Q: What chemical problem does this site on the STAS domain-containing protein pose?

A: It is a largely helical surface where hydrophobic side chains lie among charged and polar ones. A binder has to cover the greasy parts while leaving the polar groups with partners or access to water.

Q: The target sequence is MVDLTLGSTANRDEVMDLFSKIKDAFAAGQDIKLDASAAEDMSPILAQVILSAGRTASDSGHGFTLVSPSPAMIDAFQGYGLFADLMTIPME

The starting design, a 64-residue minibinder, is MREEGPERAAREFGEAIKEHAEKLGLPINEDKYRRALETFTERWGRPTWEDVEEWLEEYERVIA

In silico complex, binder last:
């Protein structure tokens, strides 16, 4: 199992780094817990990365869980029209 | 009428790509750029892993 953390910002380097770490964990057959409690800024590409990871994990039978998603993250997904999609991802 | 989320999102993503290319002084591959924006909007909320890989290629690298 891999514990990952979503930072407070969603700049280009952070999005790329997160995607790379998720990709590596999937390649290693590892479950992922993504701690999103510190998230403040979101971006459209980051939202799509998170959703694609959740669906890829579900399709492959690996775990992908959002841990303590922040109110700011939830609000951002609502603003993007993606709240229903976000709720398809297991949460703790 | 509410502003469309996917259209706003695609514009924001496209502007981020162009801003990054300008900072690096690099050209944009026009075909890849347009395809990425089209699929970004089309696949909003339902991206495949491959869609995201393609979008991030443009996000990280703006050249052919």
């Amino acid at each position: 199992m891999v514990d990952l953390t979503l930072g407070s910002t969603a700049n280009r380097d952070e999005v790329m780094d997160l995607f790379s770490k998720i990709k590596d964990a999937f390649a290693a057959g590892q479950d992922i817990k993504l701690d999103a409690s510190a998230a403040e800024d979101m971006s459209p590409i980051l939202a799509q990365v998170i959703l694609s990871a959740g669906r890829t994990a579900s399709d492959s039978g690996h775990g992908f869980t959002l841990v303590s998603p922040s109110p700011a993250m939830i609000d951002a997904f609502q603003g993007y029209g993606l709240f229903a999609d976000l709720m398809t991802i297991p949460m703790e | 009428m509410r502003e469309e989320g996917p259209e706003r999102a695609a514009r924001e993503f496209g502007e981020a790509i162009k801003e990054h290319a300008e900072k690096l002084g690099l050209p944009i591959n026009e075909d890849k750029y347009r395809r990425a924006l089209e699929t970004f909007t089309e696949r909003w909320g339902r991206p495949t892993w491959e869609d995201v890989e393609e979008w991030l290629e443009e996000y990280e690298r703006v050249i052919a």

How much of what follows is measured?

A: None. The structures and binding effects are computed, so however reasonable they look, they remain predictions.

Q: What does Y59E do to the starting design, our baseline?

A: It ranks about the same, so the baseline stays. In the binder's third helix, Tyr59 lies against target Arg12 and Ile45, with a backbone hydrogen bond to Arg12. Glutamate replaces these with a salt bridge to Arg12, and binder Glu60 leaves target Met16. The trade appears even.

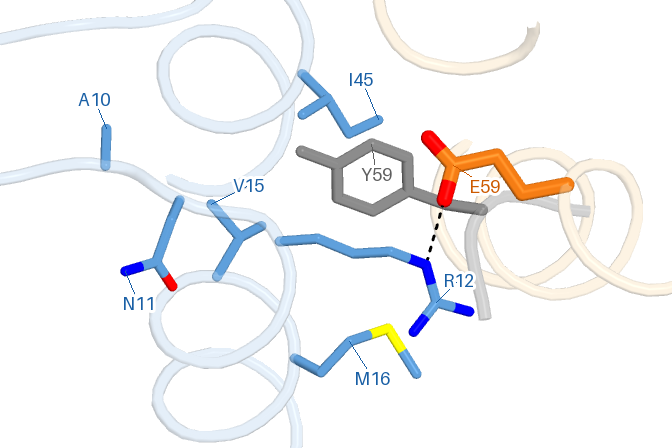
Y59E near target Arg12 and Ile45, with the old side chain gray, the new one orange and target residues blue. Only one of the repeated predictions is pictured each time, with dashes for its possible hydrogen bonds; the text counts only contacts that most of the models share.

Q: And R2Q with P47T?

A: The pair is level with the baseline and is not kept. Position 2 makes no lasting contact either way. In the binder's loop, Pro47 rests on target Gln48 and Ser52; threonine hydrogen-bonds to Gln48 and, through its backbone, to Arg55. The first helix gains contact with target Tyr80, but binder Phe40 and Gly45 lose contacts with Gln48, perhaps cancelling the gains.

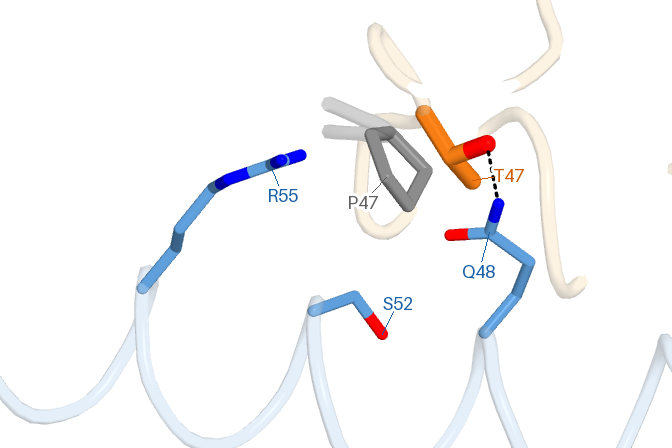
P47T beside target Gln48, Ser52 and Arg55.

Q: How about A9R with P47V?

A: That ranks worse. Binder Ala9, in the first helix, normally meets target Pro44, and Pro47 meets Gln48 and Ser52. The variant has no reliable predicted placement, so neither mutation can be singled out.

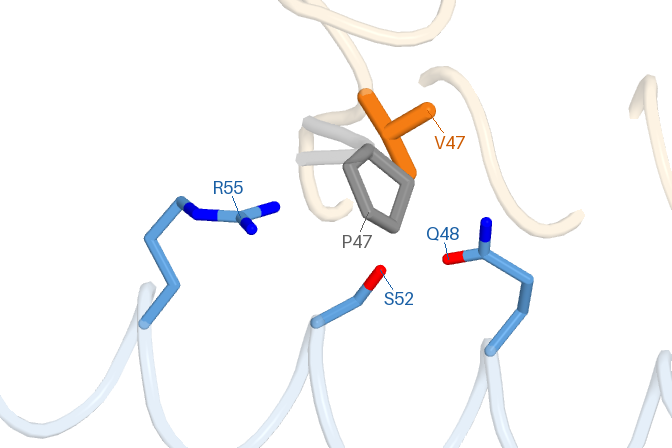
P47V with target Gln48, Ser52 and Arg55.

Q: What about A9I with H20Y?

A: It is inferior by the score. Ile9 keeps target Pro44 and adds Tyr80, while Tyr20, further along the same helix, touches and hydrogen-bonds to target Arg12 as histidine does. Binder Gly45 loses its backbone hydrogen bond to target Gln48, so the added bulk may shift the fit.

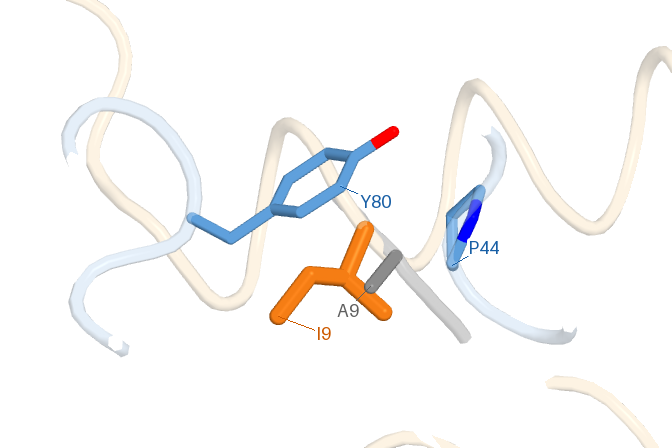
A9I near target Pro44 and Tyr80.

Q: And H20E with F40H?

A: This variant ranks worse. Glu20 hardly reaches target Arg12, despite their opposite charges. In the binder's second helix, Phe40 covers target Pro44, Ile45 and Gln48, which the more polar histidine only grazes. Either loss could be responsible.

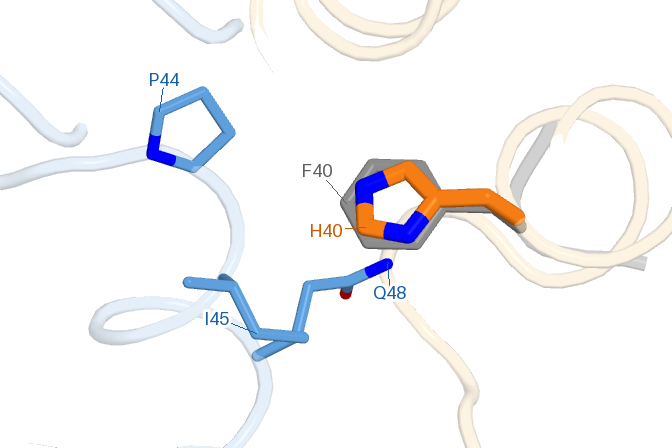
F40H facing target Pro44, Ile45 and Gln48.

Q: What happens with G5L?

A: It ranks better and becomes the baseline. Gly5, early in the binder's first helix, scarcely meets target Tyr80, whereas leucine settles against it. Covering that ring probably helps, and leucine also generally suits a helix better than glycine.

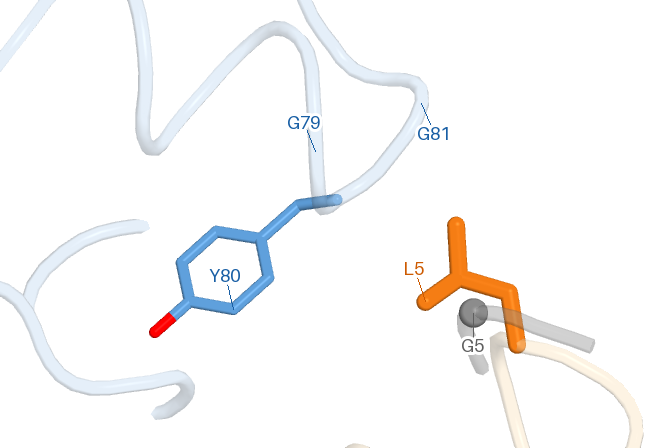
G5L beside target Gly79, Tyr80 and Gly81.

Q: What does A9R do alone?

A: It ranks far worse. Alanine's contact with target Pro44 gives way to a complex that cannot be modelled with confidence. A long, charged side chain probably does not fit where a methyl group meets that nonpolar ring.

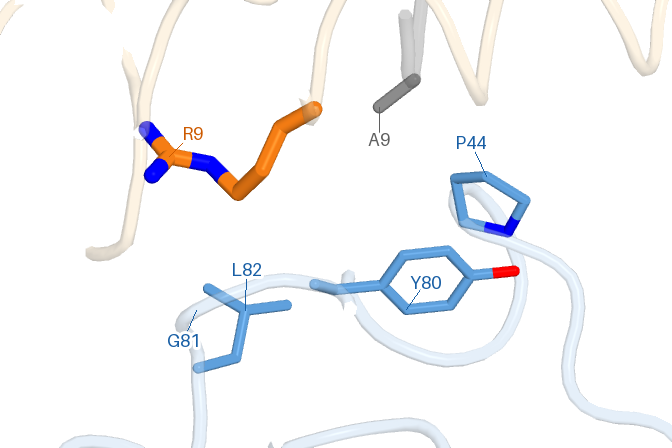
A9R near target Pro44, Tyr80 and Leu82.

Q: How does E12D with F40L fare?

A: It is far inferior by the score. Binder Glu12 and Phe40 both lean on target Pro44, and the variant has no dependable docked arrangement. Both replacements are smaller and may leave this patch poorly covered, though their effects cannot be separated.

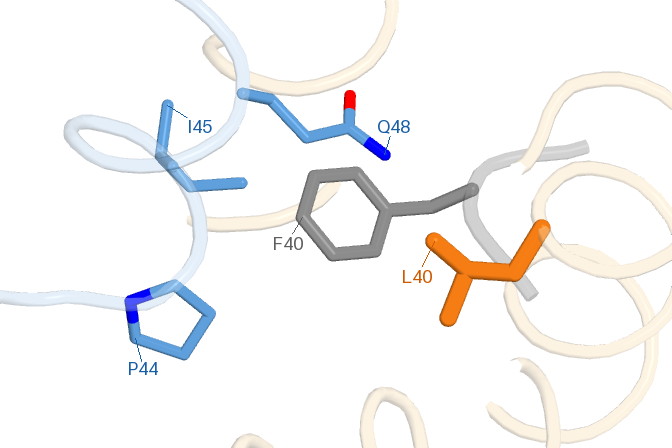
F40L with target Pro44, Ile45 and Gln48.

Q: And R46W?

A: Worse than the baseline. This binder loop residue hydrogen-bonds to target Arg55 through its backbone, whether it is arginine or tryptophan. The contacts do not explain the drop.

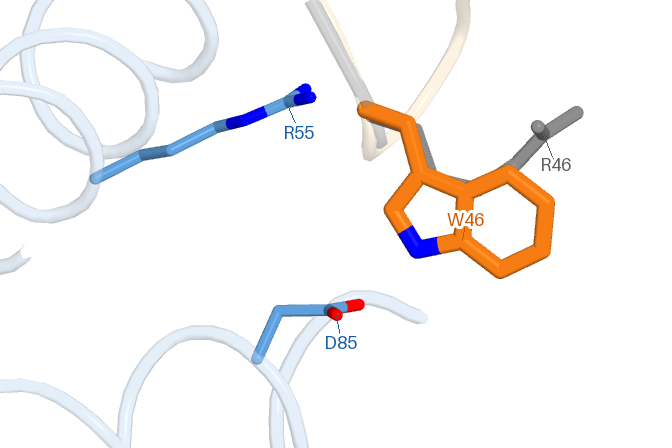
R46W near target Arg55 and Asp85.

Q: What comes of E60Y?

A: The variant ranks worse. In this baseline, Glu60 of the third helix forms a salt bridge with target Arg12, which tyrosine merely lies against. The first helix also shifts: binder Phe13 and Ala16 replace Ala9 and Glu12 on target Pro44, Leu5 leaves target Tyr80, and binder Lys23 pairs with target Asp41. The new contacts apparently fail to repay the losses.

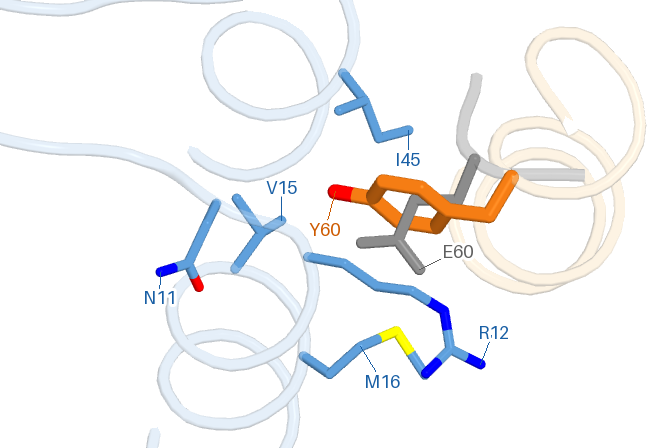
E60Y near target Arg12 and Met16, with the old binder overlaid on the new pose.

Q: What about T48N with L56Y?

A: They rank far worse, and the binder's position becomes uncertain. Thr48, in its loop, only brushes target Ser52 and Arg55, while Leu56, in its third helix, nestles among target Met16, Phe19 and Ile45. Tyrosine may crowd that hydrophobic patch, but the asparagine could also contribute.

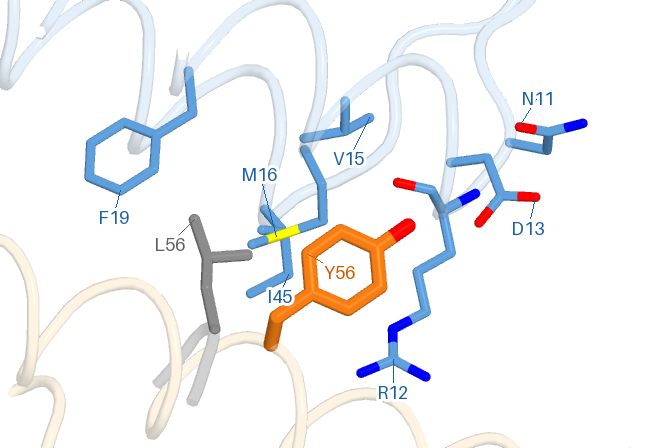
L56Y among target Met16, Phe19 and Ile45.

Q: And E7K with W49M?

A: This pair is superior by the score, and both enter the baseline. Position 7 has no persistent target contact before or after. In the third helix, Met49 keeps tryptophan's contacts with target Phe19, Ile22, Lys23, Phe26 and Ser52, exchanging Ala53 for Thr56. Binder Phe40 gains a backbone hydrogen bond to target Gln48, though Leu5 slips off Tyr80. Flexible methionine may fit this pocket more easily, but the credit belongs to the pair.

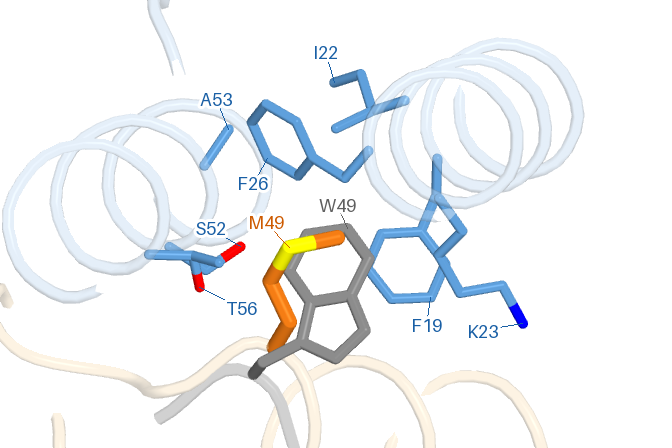
W49M among target Phe19, Ile22, Lys23, Phe26 and Ser52.

Q: What does P47V do by itself?

A: It ranks far worse. Valine keeps proline's contacts with target Gln48 and Ser52 and adds a backbone hydrogen bond to Arg55. Binder Leu5 regains target Tyr80, but Phe40 loses its hydrogen bond to Gln48. These changes hardly explain so large a fall. Proline may shape the loop, with the earlier threonine compensating through a side-chain hydrogen bond that valine cannot make.

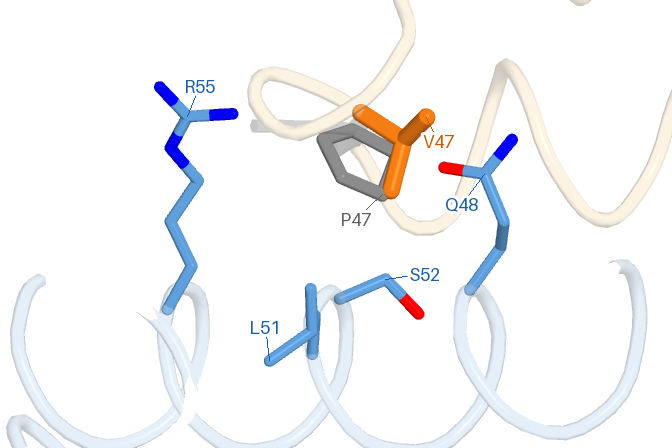
P47V beside target Gln48, Leu51, Ser52 and Arg55.

Q: How about P6A with H20Y?

A: Together they rank better and are carried forward. Neither Pro6 nor Ala6 holds a target contact, and Tyr20 rests on target Arg12 without histidine's hydrogen bond. Binder Arg2 gains a salt bridge to target Asp85, and Leu5 returns to Tyr80. Removing proline may let the first helix settle. H20Y also appears in an inferior variant, with A9I, so its own effect is unresolved.

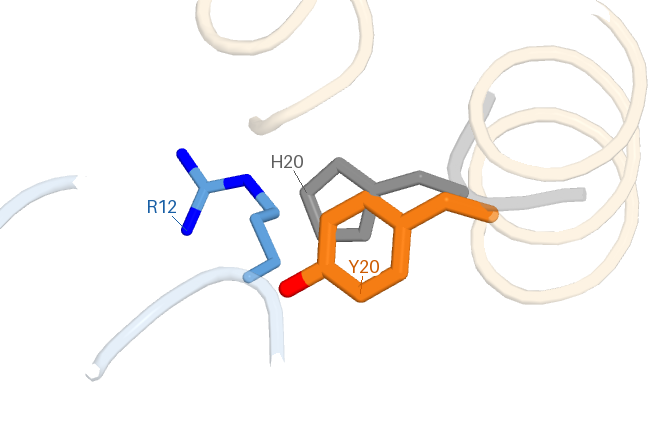
H20Y next to target Arg12.

Q: And F40Q?

A: By the score, it is far inferior. Phenylalanine spans target Pro44, Ile45 and Gln48, with a backbone hydrogen bond to Gln48; glutamine only skims Gln48. Binder Glu12 also leaves target Pro44, and Pro47 leaves target Leu51. Together with the histidine and leucine variants, this suggests the patch needs a large, nonpolar ring.

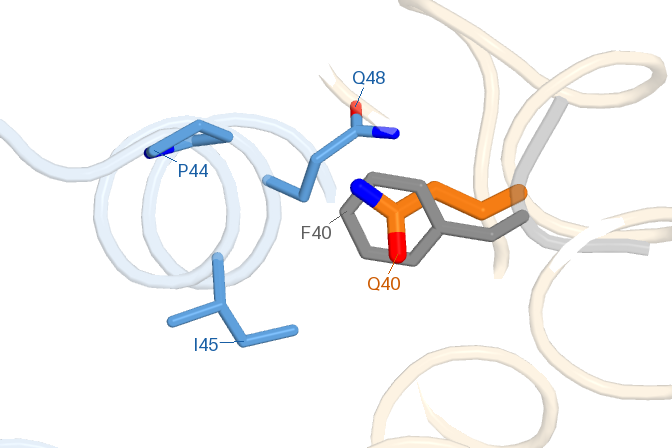
F40Q facing target Pro44, Ile45 and Gln48.

Q: What about R43S with I63M?

A: That ranks worse, and the baseline stands. Position 43, in the binder's second helix, has only marginal contact with target Gln48 either way, and position 63, in its tail, has no consistent partner. The contacts offer no explanation.

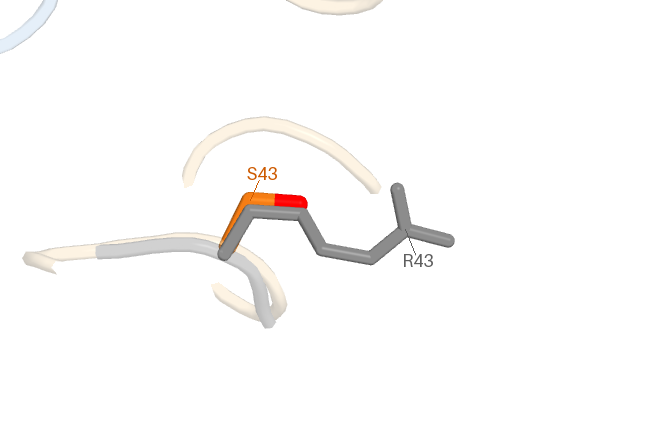
R43S, with no target residue close enough to be drawn.

Q: Which design is best overall?

A: The one carrying G5L, P6A, E7K, H20Y and W49M. It ranks far better than the start, and its interface is predicted with confidence.

Its sequence is MREELAKRAAREFGEAIKEYAEKLGLPINEDKYRRALETFTERWGRPTMEDVEEWLEEYERVIA

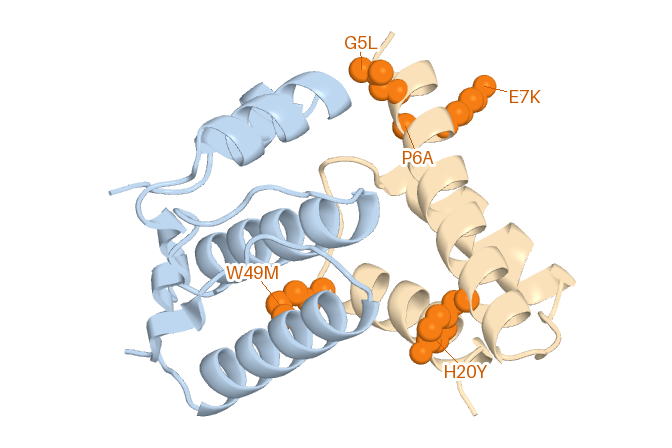
The final complex, with the target pale blue, the binder pale orange and side chains that differ from the start as orange spheres.

Q: What does this target want from a binder?

A: The predictions favor hydrophobic coverage of two neighboring patches. Around target Pro44, Ile45, Gln48 and Tyr80, that means aromatic Phe40, small Ala9 and nonpolar Leu5, supported by Phe13, Trp44 and Trp55, whose roles are seen only through contacts. Around target Phe19, it means flexible Met49 with aliphatic Val52 and Leu56.

Between them, the favored loop keeps Pro47 and backbone hydrogen bonds to target Gln48 and Arg55. At the edges, binder Glu53 and Arg2 complement target Lys23 and Asp85, while Tyr20 and Tyr59 meet target Arg12, with glutamate also tolerated at 59.

The predictions argue against arginine at binder position 9, a smaller or polar residue at 40, tryptophan at 46, valine at 47 and tyrosine at 60. Extra bulk at 56 is suspect too, though it appears only in a paired variant.